Fitting a helical minibinder to a DUF1311 domain

A glycine sits in the middle of this site, leaving a gap among the side chains of a target helix. The target is a DUF1311 domain-containing protein from Verrucomicrobiaceae, and the binder is a 63-residue minibinder that meets it with two helices. All structures here are modeled, so read every effect on binding as a prediction and never as a measurement.

The target sequence: MKLPSMLFLLAFAPLTVHAQSNAEMKEEAGSILDKSDQAMNKAYQQLLSILNDEGKKRLRETQRAWLAYRDAQAGFDSHHMAGGTGEGLERLGSLNMLTGERTKRLQEDYKRFKEFQ

The starting binder: DDDDVEDDLELLAELESLIAALEEALEEAEKNGDGMETFRIERIMFYFIVLYRFVAEDLDDDD

Modelled complex:
Amino acid sequence: MKLPSMLFLLAFAPLTVHAQSNAEMKEEAGSILDKSDQAMNKAYQQLLSILNDEGKKRLRETQRAWLAYRDAQAGFDSHHMAGGTGEGLERLGSLNMLTGERTKRLQEDYKRFKEFQ
Amino acid sequence: DDDDVEDDLELLAELESLIAALEEALEEAEKNGDGMETFRIERIMFYFIVLYRFVAEDLDDDD
Repeated sequence: MKLPSMLFLLAFAPLTVHAQSNAEMKEEAGSILDKSDQAMNKAYQQLLSILNDEGKKRLRETQRAWLAYRDAQAGFDSHHMAGGTGEGLERLGSLNMLTGERTKRLQEDYKRFKEFQ
Repeated sequence: DDDDVEDDLELLAELESLIAALEEALEEAEKNGDGMETFRIERIMFYFIVLYRFVAEDLDDDD
């Protein structure tokens, strides 16, 4: 009896990844950005929830300014590639990295201000 | 615990999938001798690898 093992079939799983197109990678990068945004918004709301009215006002101001910065920086990071889809994947990568960085900062701020409760 | 850990693990899995796809694209660009495409892919990979480290670091801190 000669049956190939299921482990042998799983060894070829990387072949499906090999077939991803530029458009498919952009779609996945967009999905990742949605999750990065959700994580950032959660960290933002958690920090907001422990601040007094003045702190809330100031945090909202920083978030608004940061969102504008993120969009401008991602645009700058992708501007030299004029190849049509350069805005897509390069911009999504920059947006994702910057959003992750902001999330860490908001989480660090939360830990700091939580101690003053 | 929680939804936060599962969300982070799911995000890491998506990042691993995308980075693997970018590695395949990089290999193809190198085989074709396309220096500009190679440089472009490496920059894109850098962005997602940095995010991967942020998320993985966050999981370690939540121990």

The binder's first helix runs along target Met25, Ile32 and Lys35, and its second crosses that glycine, target Gly93. Each design is compared with the parent sequence, the best so far, and its mutations are kept only if it improves on that parent.

What happens when F46L and F48Y change two rings on the second helix? The design is predicted to bind worse. Binder Tyr48 keeps the phenylalanine's contacts with target Ala29, Gly93 and Asn96 and adds hydrogen bonds to the backbone of Leu89 and Gly93, while binder Leu46 loses a faint touch on target Met97. The new bonds may not repay the cost of taking a hydroxyl out of water.

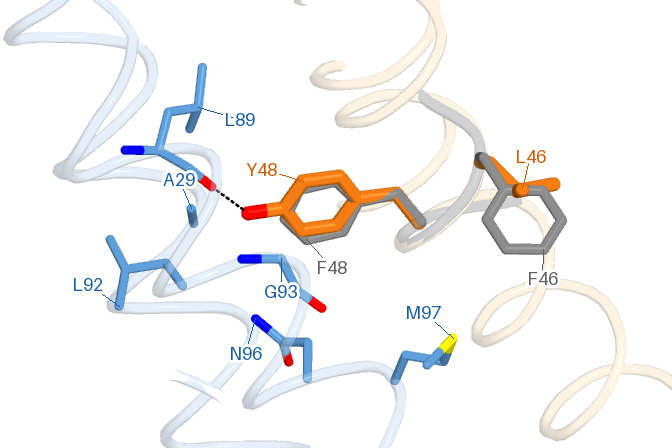
F48Y and F46L near target Ala29, Gly93, Asn96 and Met97, with old side chains gray, new ones orange and target residues blue. In every panel, a dashed line is a polar contact in that particular model; only those that persist from model to model count as bonds in the text.

Can two leucines turn polar, through L18Q and L51K? The pair is predicted to weaken binding greatly, and no reliable complex emerges. Binder Leu18 lay among target Met25, Glu28, Ala29 and Ile32, and Leu51 against target Asn96. Polar groups probably suit these covered positions poorly, though either mutation could be responsible.

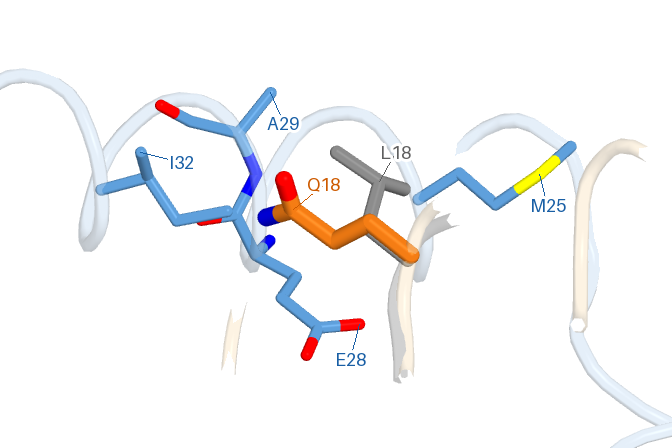
L18Q, laid onto the parent's pose, with target Met25, Glu28, Ala29 and Ile32.

How about more bulk, with A21V and V50Y? This is a poorer predicted binder. Binder Val21 still meets target Gln20 and Met25, and Tyr50 still meets target Met97, so neither gains a partner. Binder Leu22 also slips off target Met25, perhaps because of crowding.

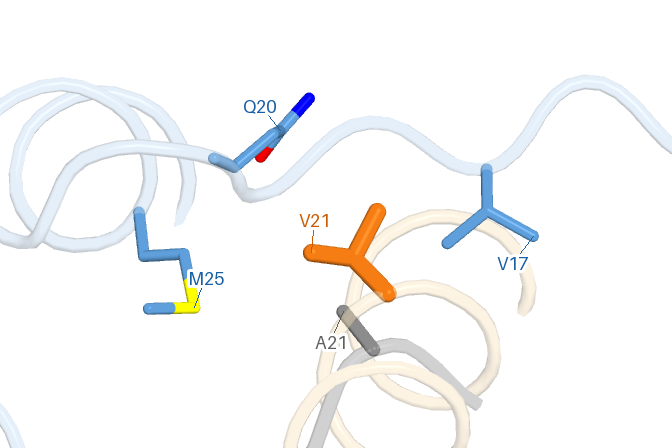
A21V beside target Val17, Gln20 and Met25.

What do E10K, L22E, F39V and E57Q do together? The calculation strongly disfavors them and cannot place the binder with confidence. In the parent, binder Glu10 lay by target Lys35, Leu22 touched target Met25, and Glu57 formed a salt bridge with target Lys104; Phe39 had no steady partner. Like charges facing each other, an acid beside methionine and a lost bridge could all contribute.

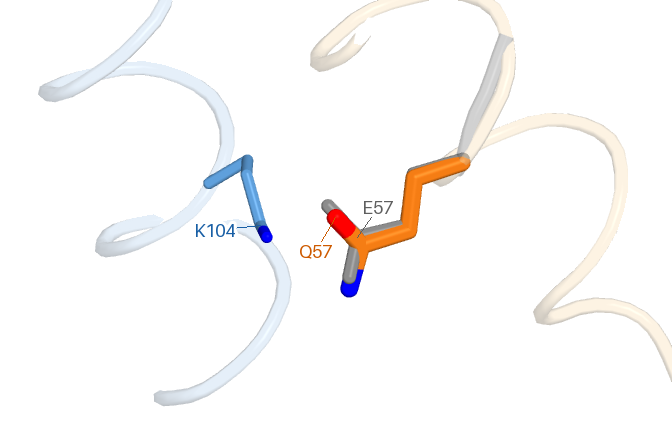
E57Q, laid onto the parent's pose, with target Lys104.

Where do L9D, E14K, S17K and Y47W lead? They are predicted to weaken binding. Binder Lys14 trades a salt bridge with target Lys35 for one with Glu28, to which binder residue 17 no longer hydrogen bonds. Binder Trp47 extends the tyrosine's footprint to target Asp77 and Glu90, and Asp9 stays clear of the interface. A broader footprint need not mean a better prediction.

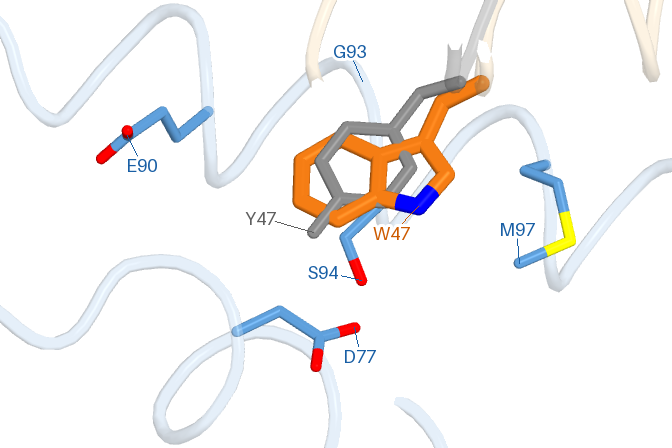
Y47W among target Asp77, Glu90, Gly93, Ser94 and Met97.

What if the second helix takes F39N, R40L, R43S and F48W? Predicted binding is far worse. Binder Trp48 reaches further, to target Ile32 and Leu92, but both arginines' salt bridges with target Glu90 vanish, leaving a hydrogen bond from binder Ser43. The lost charge pairing is a plausible cost, although the larger ring may also fit badly.

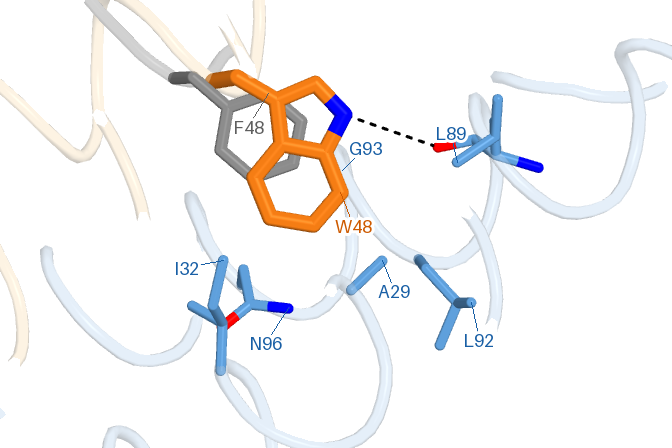
F48W among target Ala29, Ile32, Leu92, Gly93 and Asn96.

How does the binder fare with L15Q, A20V, E24L and F46Y? It is a much poorer predicted binder, with no dependable pose. Binder Leu15 had covered target Ile32, and Glu24 had hydrogen bonded to target His18. Glutamine is less suited to the first role and leucine cannot fill the second, while the other two positions had little or no contact.

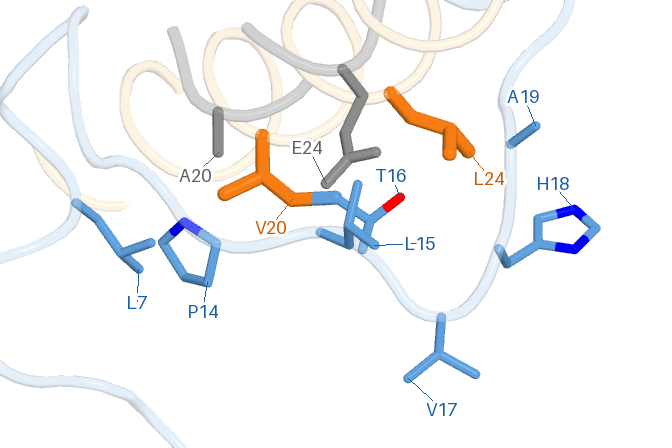
E24L and A20V near target Pro14, Val17 and His18.

And with L15F, E24A, R40Q and D61E? This set is heavily disfavored by the calculation, and the binder's placement is uncertain. Binder Ala24 cannot hydrogen bond to target His18, Gln40 lacks the charge that paired with target Glu90, and Phe15 may be too large beside target Ile32. Their separate effects are unknown.

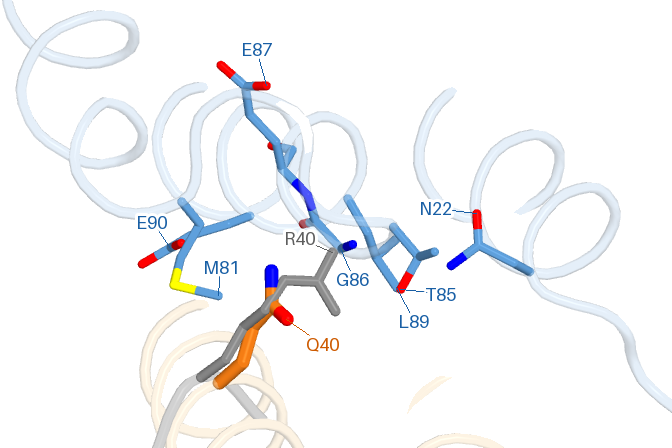
R40Q near target Met81, Leu89 and Glu90.

Do A21L and R40K, which preserve charge, make a difference? They are predicted to weaken binding sharply, and the pose shifts. Binder Leu21 keeps target Met25 but exchanges Gln20 for Glu24. Binder Lys40 holds neither of the arginine's partners, target Met81 and Glu90, although that could be either a cause or a result of the shift.

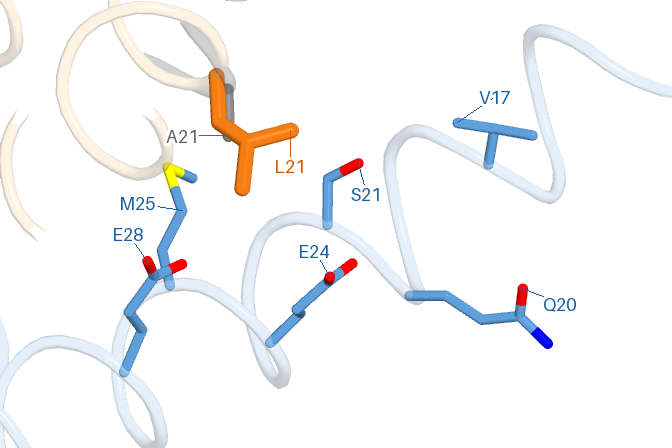
A21L near target Gln20, Glu24, Met25 and Glu28.

What comes of L11I, E14Q, A20L and F54M? Predicted binding is about unchanged, so the parent stays. Binder Ile11 keeps target Ile32 and Lys35, and Gln14 replaces a salt bridge with hydrogen bonds to target Glu28 and Lys35, retaining the one to Ser31. Binder Met54 covers the phenylalanine's patch plus target Met97, and Leu20 has no steady partner. Each role seems to survive in a new form.

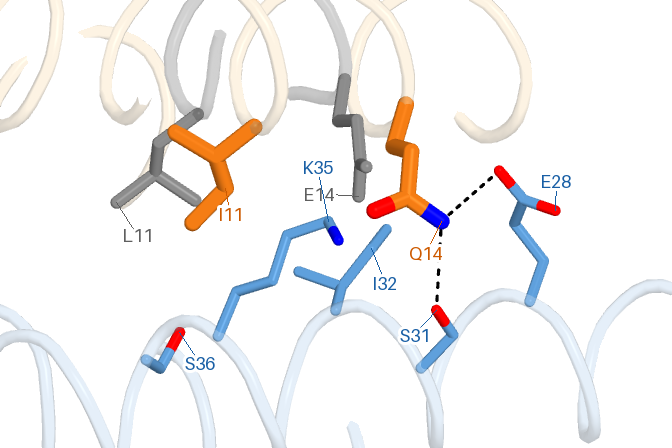
E14Q and L11I with target Glu28, Ser31, Ile32 and Lys35.

What about E10R, A20G, A21E and R40Y? The design is predicted to bind far worse, and its docking is unresolved. Judging from the parent, binder Arg10 would face target Lys35, Glu21 would adjoin target Met25, and Tyr40 could not form a salt bridge with target Glu90. Glycine may also loosen the binder's helix.

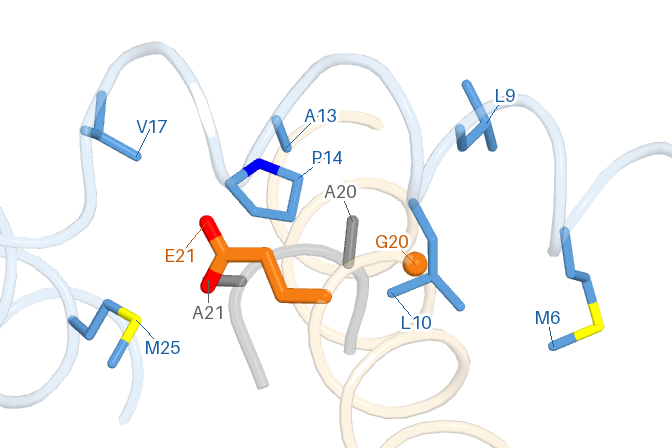
A21E and A20G near target Leu10, Val17 and Met25.

How do R40S, R43F, F48Y and E57K compare with the parent? They make a poorer predicted binder. The salt bridges to target Glu90 and Lys104 disappear, while binder Phe43 settles against target His80. Binder Tyr48 again hydrogen bonds to the backbone of target Leu89 and Gly93, but apparently cannot offset the losses.

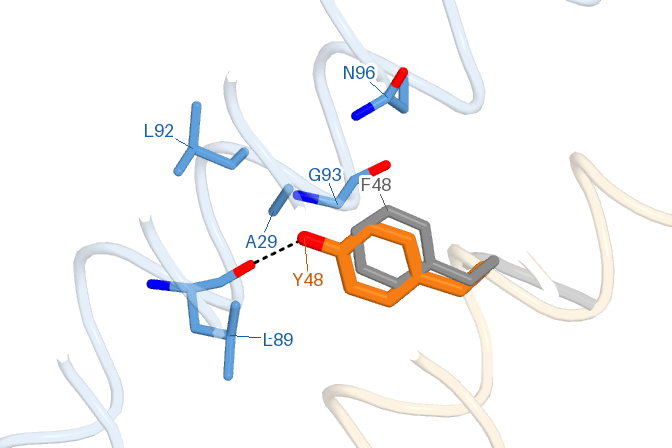
F48Y among target Ala29, Leu89, Gly93 and Asn96.

What is the effect of E10D, L11Q, Y47H and E57Y? The calculation disfavors them. Binder Gln11 gains hydrogen bonds to target Ser36 and the Ile32 backbone, and His47 to the target's Ser94 backbone. However, binder residues 10 and 14 lose contact surface with target Lys35, and Tyr57 cannot form the salt bridge with target Lys104. Added hydrogen bonds seem a poor trade here.

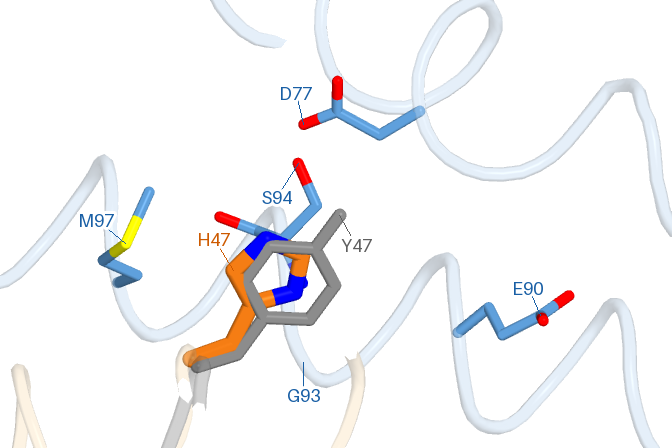
Y47H with target Gly93, Ser94 and Met97.

What happens with A21K and F54I? They are predicted to strengthen binding, and this design becomes the parent sequence. Binder Lys21 rests against target Met25 and forms a salt bridge with Glu28, a good use of a long carbon chain with a charged tip. Binder Ile54 keeps target Gly100 and Glu101 but leaves Lys104. The bridge is an appealing explanation, though the mutations were not tested apart.

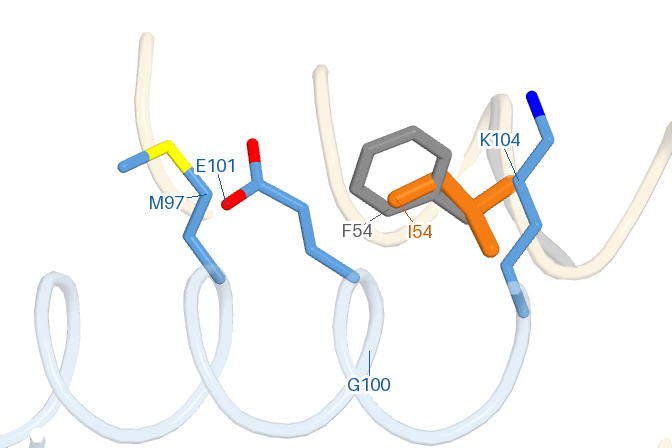
F54I near target Met97, Gly100, Glu101 and Lys104.

What follows from adding D7F, E42Q, I44T and D58M? The result is a better predicted binder, and all four join the parent sequence. Binder Phe7 gives up a salt bridge with target Lys42 to lie against Lys35 and Gln38, while binder Met58 meets target Thr103 and Lys104. Both may benefit from covering the carbon portions of polar side chains. Binder Thr44 keeps target Leu89 but leaves Glu90, Gln42 has no steady partner, and Arg43 gains contacts with target Ser78 and the His79 backbone.

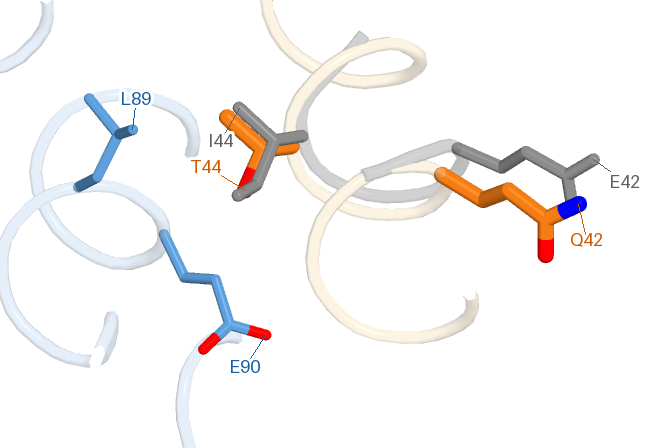
I44T and E42Q near target Leu89 and Glu90.

How does this parent respond to L15E, E37R, R43N and L51V? Predicted binding weakens greatly, leaving no trustworthy complex. Binder Glu15 would put a charge against target Ile32, and Val51 shortens the side chain beside target Asn96. Binder Asn43 is uncharged and probably too short to link target Glu90 with Asp77, His79 and His80 as the arginine did.

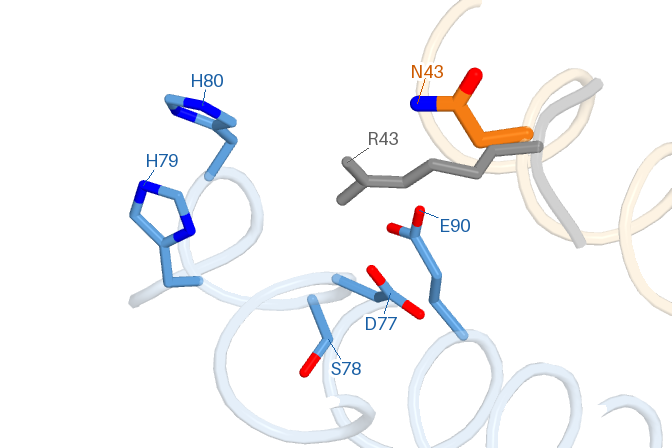
R43N with target Asp77, Ser78, His79, His80 and Glu90.

What of F7D, L15I, R40S and D63L? The calculation finds little difference, so none is kept. Binder Asp7 loses the ring's contacts, Ile15 still covers target Ile32, and Ser40 touches target Met81 and hydrogen bonds to Glu90. Binder Phe48 also gains target Ile32. Neither Phe7 nor Arg40 appears essential in this combination, which retains Arg43.

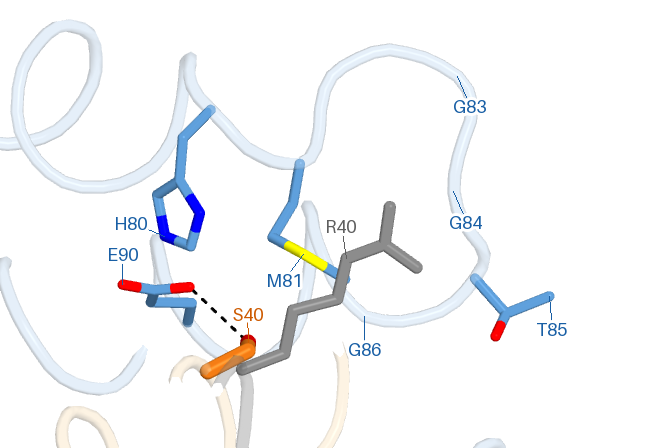
R40S near target His80, Met81 and Glu90.

Does exchanging hydrophobic side chains through L51M and I54V matter? The design is predicted to bind worse. Binder Met51 keeps target Asn96 and adds Gly100, Val54 keeps target Gly100 and Glu101, and Phe7 loses target Gln38. These modest contact changes do not clearly explain the decline.

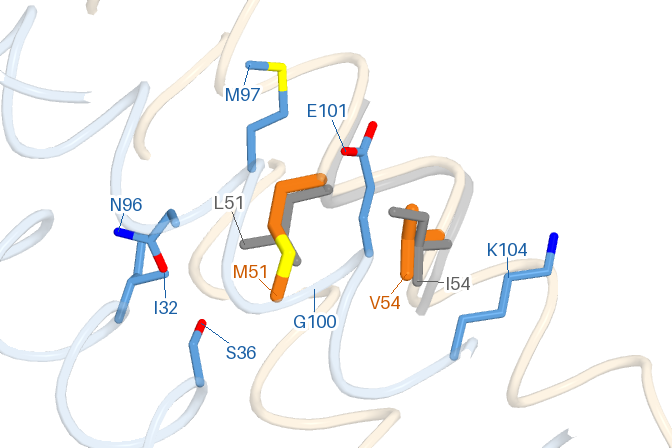
L51M and I54V near target Asn96, Gly100 and Glu101.

What results from K21R, R43Y, F48Q and L51E? This is a far poorer predicted binder, for which no convincing pose appears. Binder Arg21 retains its charge, but Tyr43 cannot form a salt bridge with target Glu90. Binder Gln48 and Glu51 put polar groups where nonpolar ones met target Ala29, Gly93 and Asn96, probably disrupting the center of the interface.

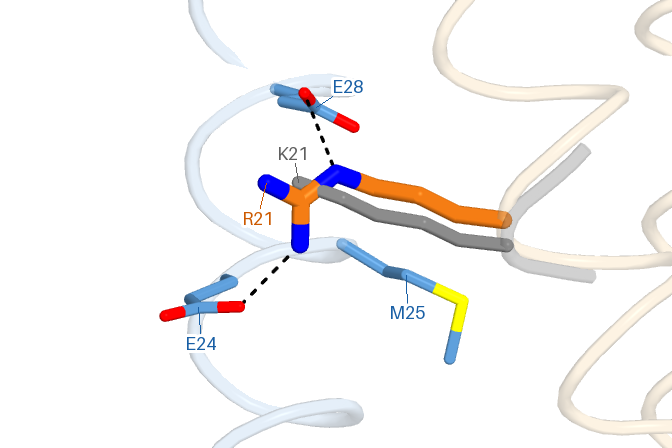
K21R near target Glu24, Met25 and Glu28.

The best design overall carries D7F, A21K, E42Q, I44T, F54I and D58M. It is predicted to bind better than the start, with a confidently modeled interface.

Its sequence: DDDDVEFDLELLAELESLIAKLEEALEEAEKNGDGMETFRIQRTMFYFIVLYRIVAEMLDDDD

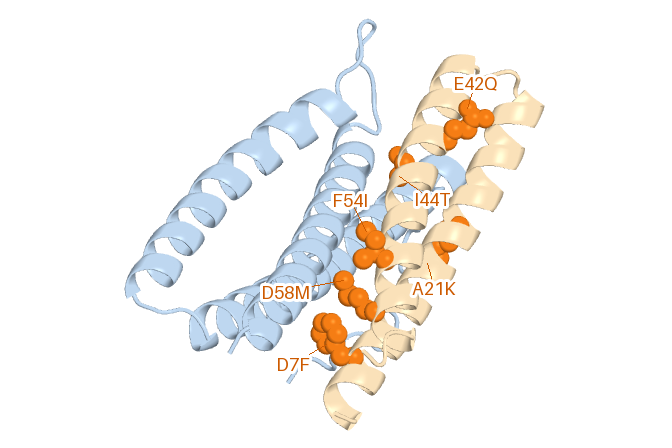
The final complex, with the target pale blue, the binder pale orange and side chains that differ from the start as orange spheres.

What does this target want from a binder? Since mutations always came in groups, the preferences are inferences. The predictions favor a nonpolar center: leucines at binder positions 11, 15 and 18 around target Ile32, with isoleucine tolerated at 11 and 15, then Tyr47 and Phe48 over target Gly93 and Leu51 against target Asn96. Binder Ile54 and Met58 extend that surface toward target Gly100 and Lys104.

Around this center, they favor matched charges: binder Lys21 with target Glu28, binder Arg43 with target Glu90 and the nearby backbone, and binder Glu57 with target Lys104. Binder position 14 accepts glutamate or glutamine beside target Lys35, and position 40 can take serine when Arg43 remains. The predictions argue against polar or charged replacements for the central leucines, against removing Arg43, and against enlarging the rings at 47 and 48 merely to gain contacts.